The target was the integrase from Mycobacterium, shown here as a sequence that may be only one domain of the protein: MVLRNIIGRIALERGWELSLSSSVLQQYSKGDTTIKVRYLHTGAIWHAEWYRGGTRRDVGSQDPNKRDVVIAWLEE
The binder was a nanobody, and its starting sequence was: QVQLQESGGGLVQPGGSLRLSCAASGFTDSFNMVGWFRQAPGKEREFVAASIWIAGSTNYADSVKGRFTISTDNAKNTVYLQMNSLNSGDTAVYYCAASRGFTRRYLEPKPYSYWGQGTQVTVSS

Predicted starting complex, target first:
Amino acid sequence: MVLRNIIGRIALERGWELSLSSSVLQQYSKGDTTIKVRYLHTGAIWHAEWYRGGTRRDVGSQDPNKRDVVIAWLEE
Amino acid sequence: QVQLQESGGGLVQPGGSLRLSCAASGFTDSFNMVGWFRQAPGKEREFVAASIWIAGSTNYADSVKGRFTISTDNAKNTVYLQMNSLNSGDTAVYYCAASRGFTRRYLEPKPYSYWGQGTQVTVSS
Repeated sequence: MVLRNIIGRIALERGWELSLSSSVLQQYSKGDTTIKVRYLHTGAIWHAEWYRGGTRRDVGSQDPNKRDVVIAWLEE
Repeated sequence: QVQLQESGGGLVQPGGSLRLSCAASGFTDSFNMVGWFRQAPGKEREFVAASIWIAGSTNYADSVKGRFTISTDNAKNTVYLQMNSLNSGDTAVYYCAASRGFTRRYLEPKPYSYWGQGTQVTVSS
């Protein structure tokens, strides 16, 4: 159960579309909302962004709870 | 350019087995959703099976569940369909399909951007 696959499964189950994918980035879209998740080669989340219109949220290197925040965004 | 090529079709007796392969060429890391569809003469193309790699998800049409298994070999960029306990209702041209992303609408052909040419499977006594 790699973290990337856990996030991907939640996204699929919550109706998100995977709209871009690379070795380090997955971009999820639902309605007018976009979530970008970037991973280290270790599989840990390096950075994640949430966009809707002009509004932006992110979590990065100084945030200890990146996984939980991304899951909360996908479940909103 | 991404290209898909099916192989492994043929003539088989009822109750027999076949393994279809779908080789992908082109850019690596391009597919997260792969599927098999089939089309019998005079009928619409119908869903058989799908695998969504990033989500760890597999799904089957009710008519093949328990008899068919979709699998992948990422090292070879190849998708397989193992078909067991074949019957005459399985006679069709089988198509491999793929998409770079995923959607819950994976039972429908439209989300799949890439298609193979098809391979004929004939089940006859």
Both chains are numbered sequentially as shown, without an antibody numbering scheme. All structures here were computer models, and every change in binding was likewise a prediction, not a measurement.

The first variant carried two substitutions, Asn32 to Asp in CDR1 and Trp53 to Phe in CDR2. In the parent sequence, Asn32 packed against the target's Leu18 and hydrogen-bonded to its Ser21, while Trp53 made only slight contact with the target's Asn5. The pair was predicted to be advantageous, a plain gain, and both substitutions were carried forward. Asp32 kept both of the old contacts, and the backbone of Phe53 now hydrogen-bonded to Asn5. The smaller aromatic ring at 53 may have let the loop sit closer, though the two effects cannot be separated.

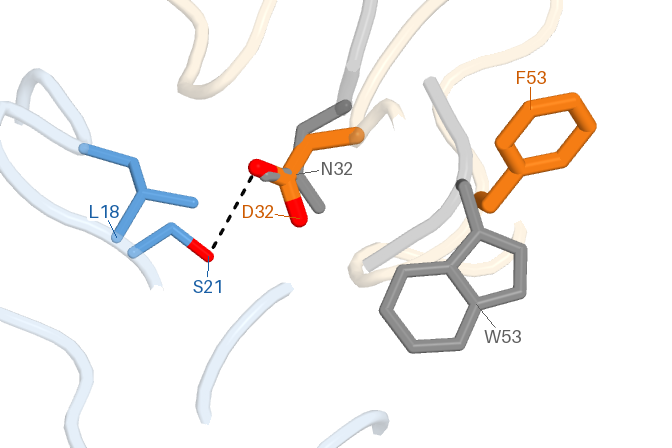
Asn32 to Asp and Trp53 to Phe, with the old side chains in gray, the new ones in orange, and the target's Leu18 and Ser21 in blue. Each close-up shows one of several predicted models, with close polar atoms joined by dashes; a bond that most other predictions lack is treated as absent in the text.

The next variant combined Gly56 to Leu in CDR2 with Phe102 to Met and Arg104 to Pro in CDR3. Gly56 had offered only a backbone hydrogen bond to the target's Arg9. Phe102 packed on the target's Leu12, Leu18 and Tyr28 and shared a backbone-to-backbone hydrogen bond with Leu18, and Arg104 rested on Gly15. This was a much better predicted binder, and all three substitutions joined the parent sequence. Leu56 kept the backbone bond and added packing on Met1 and Asn5, Met102 preserved every contact of Phe102, and Pro104 reached Trp16 as well as Gly15. Asp32 lost its hydrogen bond to Ser21. The added nonpolar surface at 56 and 104 probably helped, but the shares are unknown.

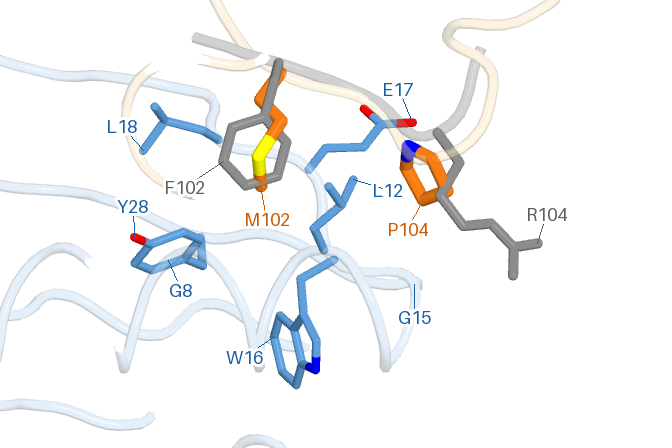
Phe102 to Met and Arg104 to Pro, near the target's Gly8, Leu12, Gly15, Trp16, Glu17, Leu18 and Tyr28.

Ala55 to Trp and Pro104 to Thr were then tried together. Ala55, in CDR2, lay against the target's Arg9 and Leu12 and made a backbone hydrogen bond to Arg9; Pro104 packed on Gly15 and Trp16. The variant ranked far lower, so the parent sequence was unchanged. The model did not settle on a reliable placement of the binder, which leaves no new contacts to read. Trp is far larger than Ala and may not have fitted at 55, but the change at 104 could have contributed.

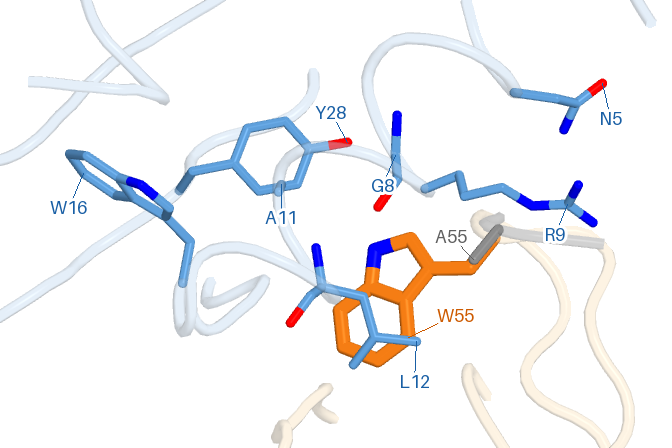
Ala55 to Trp, with the variant laid onto the earlier design's pose, near the target's Asn5, Gly8, Arg9, Ala11, Leu12, Trp16 and Tyr28.

Another variant paired Asp32 to Gly with Ser57 to Arg in CDR2. Asp32 packed on the target's Leu18, and Ser57 only grazed Arg9 and Leu12. The pair was predicted to be tolerated, with binding about level, and it was not carried forward. Gly32 lost steady contact with the target. Arg57 packed on Arg9 and Leu12 and formed a salt bridge with the target's Glu13, but its positive charge also lay close to that of Arg9. Gains and losses of this kind may have cancelled.

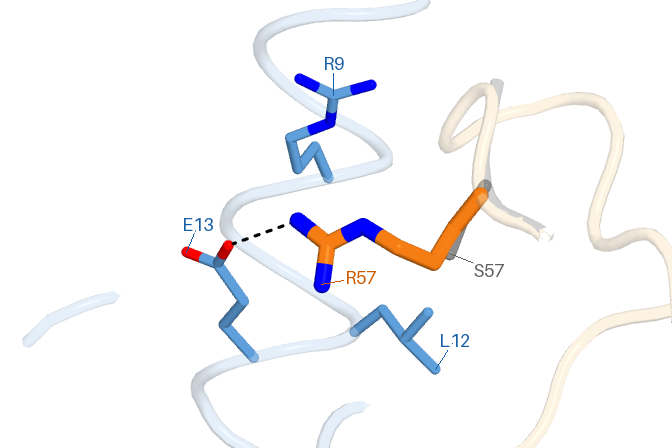
Ser57 to Arg, near the target's Arg9, Leu12 and Glu13.

Position 32 changed again in the next variant, this time from Asp to Leu, alongside Gly101 to Ile in CDR3. Asp32 still packed on the target's Leu18, while Gly101 barely met the same residue. A large predicted gain followed, and both substitutions entered the parent sequence. Leu32 packed on Leu18 and Ser21, and Ile101 packed on Ser19. Ile54, in CDR2, gave up its packing on the target's Arg4, Gly8 and Gln26, so the gain came despite some lost contact. A nonpolar side chain probably suited Leu18 better than a charged one.

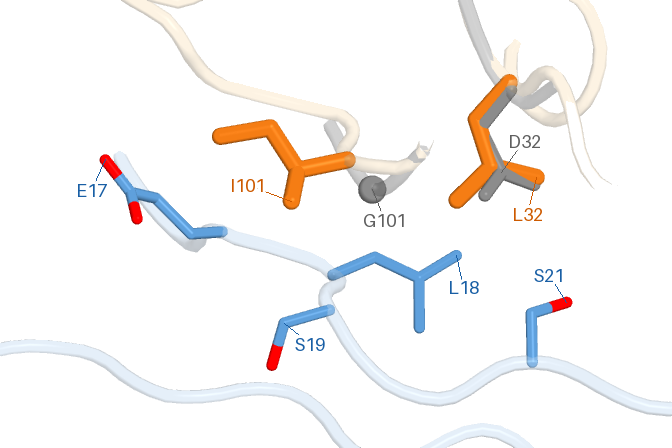
Asp32 to Leu and Gly101 to Ile, near the target's Glu17, Leu18, Ser19 and Ser21.

Ala55 to Tyr came together with Pro104 to Trp. The parent residues still held their places, Ala55 against the target's Arg9 and Leu12 and Pro104 against Gly15 and Trp16. This variant was predicted to be severely damaging and was dropped. Its modelled pose was too uncertain to assign contacts. Both new side chains are bulky aromatics replacing smaller residues, so crowding is a plausible cause, at either position or both.

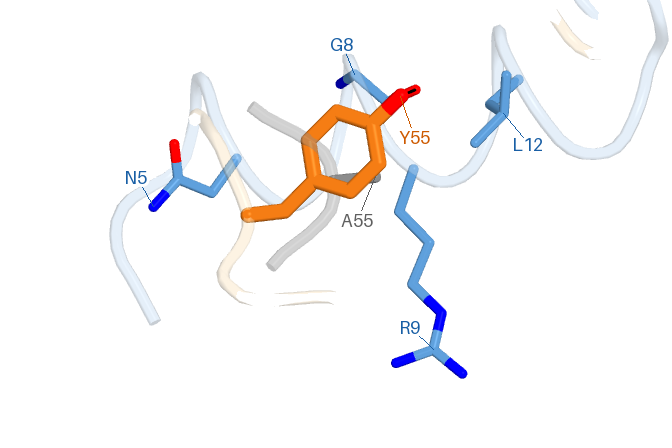
Ala55 to Tyr, near the target's Asn5, Gly8, Arg9 and Leu12.

A smaller change at 55, Ala to Thr, was tested with Thr103 to Asn in CDR3. Ala55 had the contacts already described, and Thr103 both hydrogen-bonded to and packed on the target's Glu17. The variant was a far poorer predicted binder, and the parent sequence stood. Thr55 retained all of Ala55's contacts. Asn103 kept the hydrogen bond to Glu17 but not the packing, Leu56 came away from Met1, and Arg105 lost its salt bridge with Glu17. The weakened grip on Glu17 may explain part of the loss.

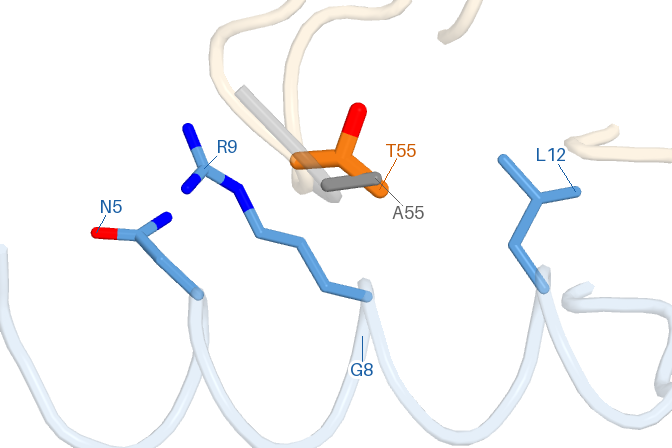
Ala55 to Thr, near the target's Asn5, Gly8, Arg9 and Leu12.

Three substitutions came next: Leu56 to Gly, Ser57 to Thr and Pro104 to Ile. Leu56 packed on the target's Met1 and Asn5 and made a backbone hydrogen bond to Arg9; Ser57 had only marginal contact with Arg9 and Leu12; Pro104 packed on Gly15 and Trp16. The set ranked far lower and was not kept. Gly56 hardly reached Met1 or Asn5 and lost the bond to Arg9, Thr57 behaved like Ser57, and Ile104 shifted to Leu12. Since Gly has no side chain to pack, the loss at 56 is a likely contributor, as is the lost contact with Trp16.

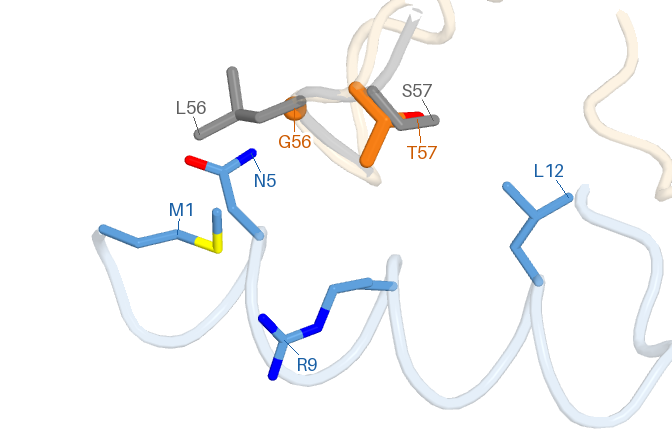
Leu56 to Gly and Ser57 to Thr, near the target's Met1, Asn5, Arg9 and Leu12.

Ile52 to Val, Leu56 to Ala and Arg100 to Tyr were then combined. Ile52, in CDR2, packed on the target's Leu12, Leu56 held Met1, Asn5 and Arg9, and Arg100, in CDR3, lightly brushed Leu18 and Ser19. A large predicted loss resulted, and none of the three was carried forward. Yet Val52 and Ala56 kept the contacts of the residues they replaced, Ile54 regained Arg4, and Met102 packed on Tyr28 too; Tyr100 still only brushed Leu18. The contacts do not account for so large a drop, although the smaller side chains at 52 and 56 would bury less nonpolar surface.

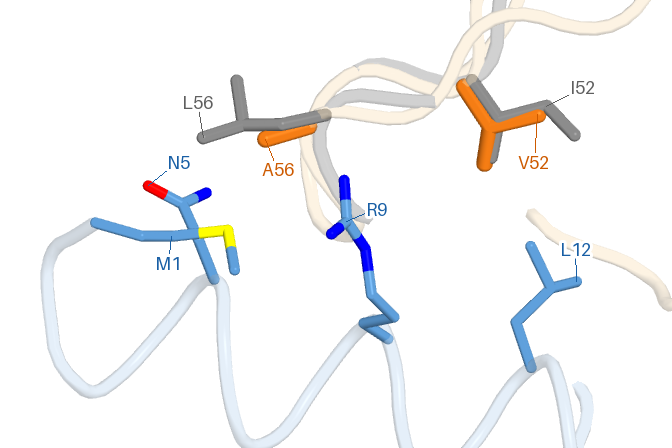
Leu56 to Ala and Ile52 to Val, near the target's Met1, Asn5, Arg9 and Leu12.

The following variant had Leu32 to Asn, Ile54 to Val and Leu56 to Asp. Leu32 packed on the target's Leu18 and Ser21, Ile54 packed on Leu18 with a backbone hydrogen bond to Asn5, and Leu56 touched Met1, Asn5 and Arg9 as before. It was a poorer predicted binder, by a plain margin, and was set aside. Asn32 kept Leu18 but not Ser21, while Val54 and Asp56 matched the residues they replaced. Ile101 lost Ser19, although Phe53 gained a backbone bond to Asn5 and Met102 gained packing on Ala11. Placing polar groups where Leu had packed, at 32 and 56, is a reasonable explanation.

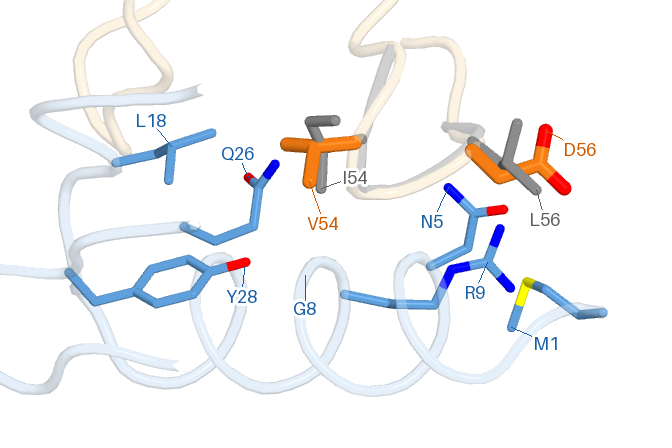
Ile54 to Val and Leu56 to Asp, near the target's Met1, Asn5, Gly8, Arg9, Leu18, Gln26 and Tyr28.

Leu56 to Asp appeared again, now with Leu32 to Met. The parent's Leu32 packed on the target's Leu18 and Ser21, and Leu56 on Met1 and Asn5. Predicted binding fell sharply, and the parent sequence stayed in place. Met32 kept both contacts and added Ser19, whereas Asp56 lost Met1 while keeping Asn5 and the backbone bond to Arg9. Ile54 also gained Arg4, and Met102 gained Tyr28. A charged side chain is a poor partner for nonpolar Met1, which points towards position 56 without proving it.

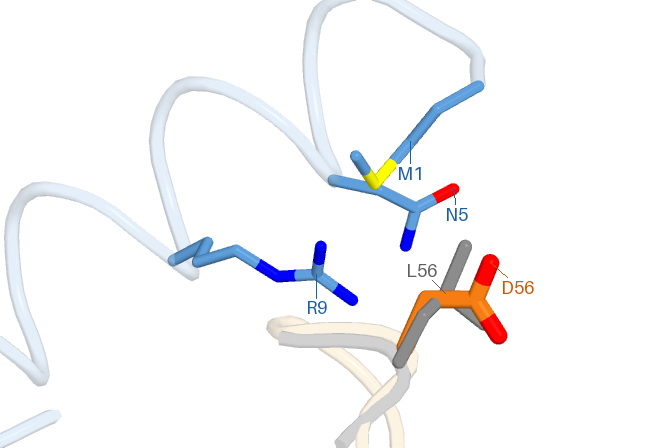
Leu56 to Asp, near the target's Met1, Asn5 and Arg9.

Ser57 to Arg also returned, this time beside Thr103 to Ile. Ser57 made slight contact with the target's Arg9 and Leu12, and Thr103 hydrogen-bonded to and packed on Glu17. The pair was predicted to be strongly damaging, and neither change was kept. Arg57 packed on Leu12, without the earlier salt bridge to Glu13. Ile103 still packed on Glu17 but could not hydrogen-bond through its side chain, and Arg105 lost its salt bridge there. Ile54 gained Arg4 and Gly8. The lost polar contacts with Glu17 are the likeliest cause.

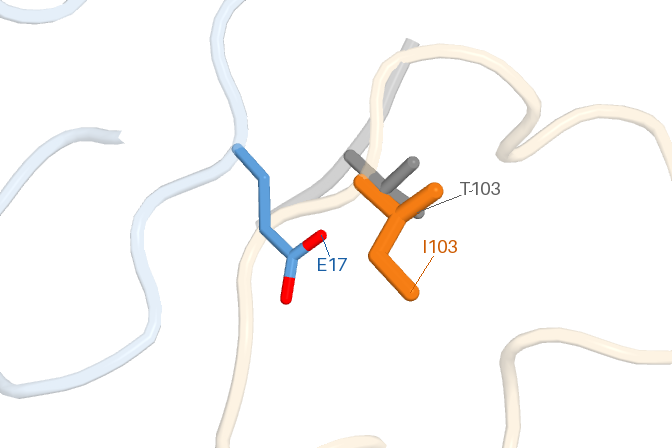
Thr103 to Ile, near the target's Glu17.

Ala55 to Tyr was tried once more, with Arg105 to Gln and Tyr106 to Phe in CDR3. Ala55 sat on the target's Arg9 and Leu12, Arg105 formed a salt bridge with Glu17, and Tyr106 packed on Leu12. The variant ranked far lower than the parent sequence, which was retained. No dependable binding pose emerged, so the new contacts are unknown. Bulk at 55 is one candidate; another is the loss of positive charge at 105, since neutral Gln cannot form a salt bridge with Glu17.

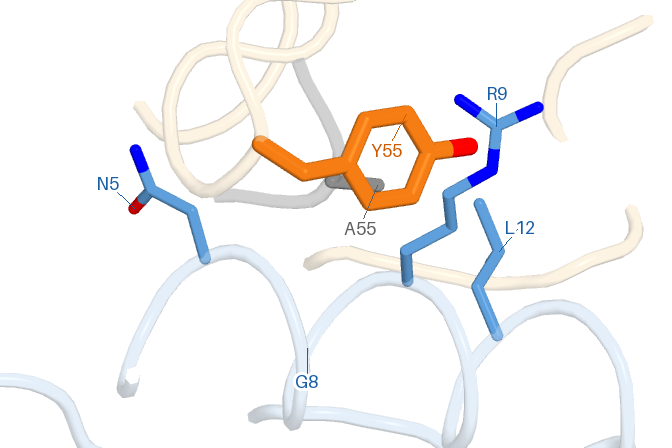
Ala55 to Tyr, near the target's Asn5, Gly8, Arg9 and Leu12.

Three nonpolar residues were replaced in the next variant: Leu32 to Gln, Ile54 to Ala and Ile101 to Thr. They packed on the target's Leu18 and Ser21, on Leu18, and on Ser19, respectively, and Ile54 also gave a backbone hydrogen bond to Asn5. A severe predicted loss followed, and all three were discarded. Gln32 kept only Leu18, Ala54 kept the backbone bond but no packing, and Thr101 made just a faint contact with Leu18. The shared reduction in nonpolar surface probably mattered, with no way to rank the three.

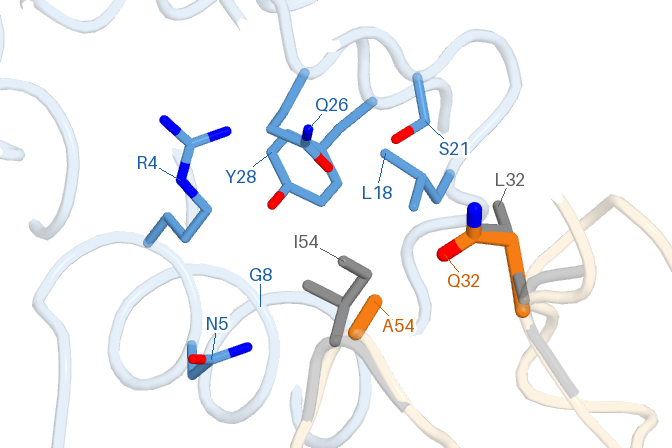
Ile54 to Ala and Leu32 to Gln, near the target's Arg4, Asn5, Gly8, Leu18, Ser21, Gln26 and Tyr28.

Ile54 to Val was then paired with Leu107 to Arg in CDR3. Ile54 packed on the target's Leu18 and bonded through its backbone to Asn5, while Leu107 had no steady contact with the target. Predicted binding was essentially unchanged, so the pair was tolerated but not carried forward. Val54 reproduced both contacts of Ile54, and Arg107 remained without a steady partner. Val is only slightly smaller than Ile and equally nonpolar, which fits the result.

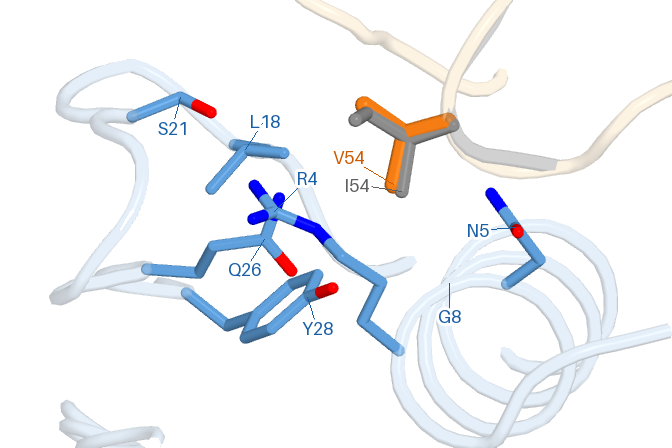
Ile54 to Val, near the target's Arg4, Asn5, Gly8, Leu18, Ser21, Gln26 and Tyr28.

Arg100 to Leu and Thr103 to Tyr formed the next pair. Arg100 had only light contact with the target's Leu18 and Ser19, whereas Thr103 hydrogen-bonded to and packed on Glu17. The variant was a much poorer predicted binder, and the parent sequence was kept. Its placement on the target could not be modelled reliably. Tyr is much larger than Thr and may have been too big for the space beside Glu17, though the change at 100 was not tested separately.

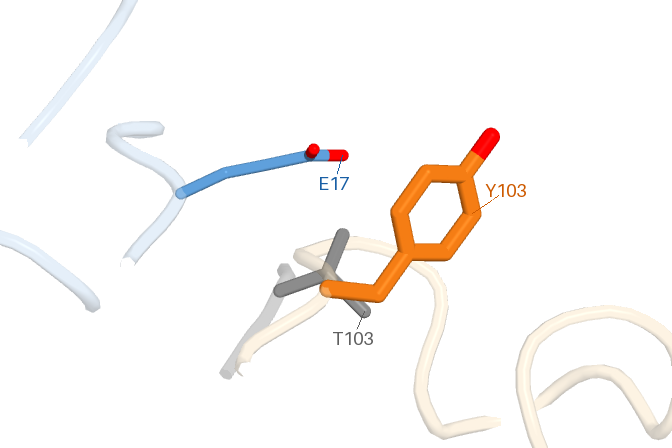
Thr103 to Tyr, with the variant laid onto the earlier design's pose, near the target's Glu17.

Leu56 to Asp was next combined with Pro104 to Ser. Leu56 packed on the target's Met1 and Asn5 with its backbone bonded to Arg9, and Pro104 packed on Gly15 and Trp16. The result was a large predicted loss, and the pair was rejected. Asp56 kept all the listed contacts of Leu56, but Ser104 only skimmed Leu12 and Gly15 and missed Trp16. Met102 gained Ala11. Small, polar Ser offers less nonpolar surface to Trp16 than Pro does, which may account for part of the drop.

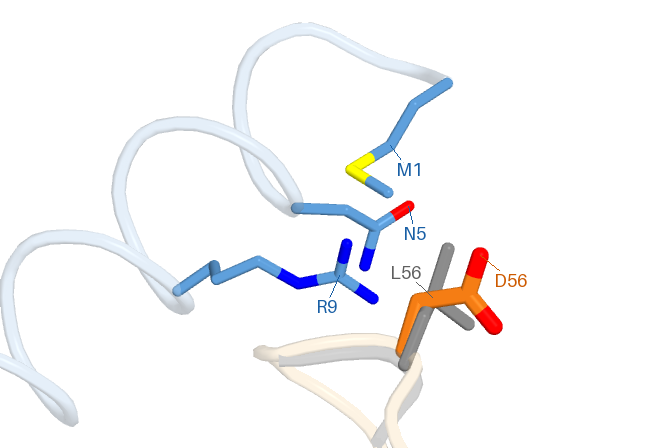
Leu56 to Asp, near the target's Met1, Asn5 and Arg9.

The last variant joined Phe53 to Tyr with Pro104 to Glu. Phe53 made minor contact with the target's Asn5, and Pro104 packed on Gly15 and Trp16. It ranked plainly lower, and the parent sequence was left as it was. Tyr53 touched Asn5 as lightly as Phe53 had, Glu104 kept Gly15 but lost Trp16, and Tyr106 no longer packed on Leu12. A charged side chain in place of Pro at 104 is the more likely problem, because contact at 53 hardly changed.

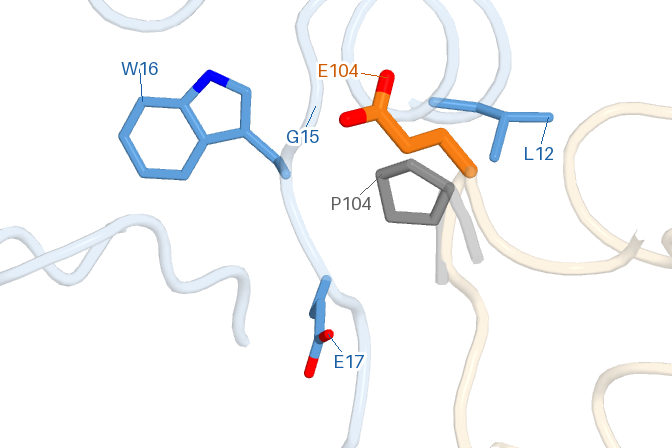
Pro104 to Glu, near the target's Leu12, Gly15, Trp16 and Glu17.

The best design overall was therefore the parent sequence fixed when Leu32 and Ile101 were added. It also carried Phe53, Leu56, Met102 and Pro104, and was predicted to bind far better than the starting nanobody: QVQLQESGGGLVQPGGSLRLSCAASGFTDSFLMVGWFRQAPGKEREFVAASIFIALSTNYADSVKGRFTISTDNAKNTVYLQMNSLNSGDTAVYYCAASRIMTPRYLEPKPYSYWGQGTQVTVSS

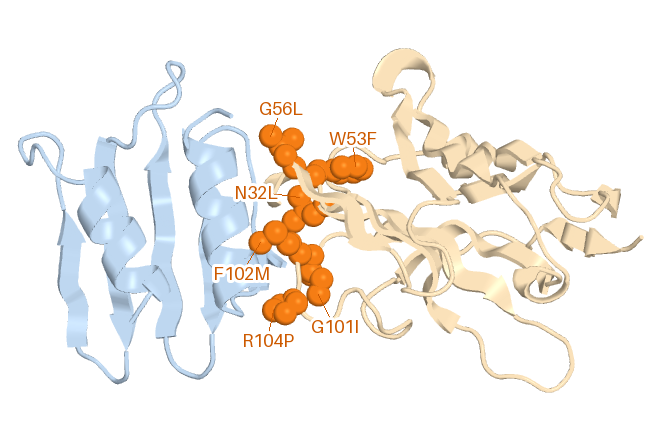
The whole final complex, with the target in pale blue, the binder in pale orange, and the side chains that differ from the start as orange spheres.

The predictions favor a binder that covers this target's Leu12 and Leu18 with nonpolar side chains and holds Glu17 with polar or positive ones. Every variant changed at least two residues, so these lessons rest on patterns, not on isolated effects. At binder position 32, Leu is favored over Asp, and Asn and Gln appeared only in losing combinations once Leu was in place. Position 54 accepts Ile or Val, while Ala came with a large loss. Ile52 and Ile101 supply further nonpolar contact, and Met102 covers Leu12 and Leu18. Position 55 appears to need a small residue: Trp and Tyr never gave a reliable pose, and even Thr fared badly in company. At 56, Leu is the favored choice near Met1 and Asn5, since Gly, Ala and Asp all accompanied losses. Thr103 seems well matched to Glu17, with Asn, Ile and Tyr all in much poorer variants, and Arg105 adds a salt bridge to the same residue. Pro104 suits Gly15 and Trp16; Thr, Trp, Ile, Ser and Glu there all came with losses. The things to avoid are bulk at 55, a charge or a missing side chain at 56, and changes that weaken the hold on Glu17.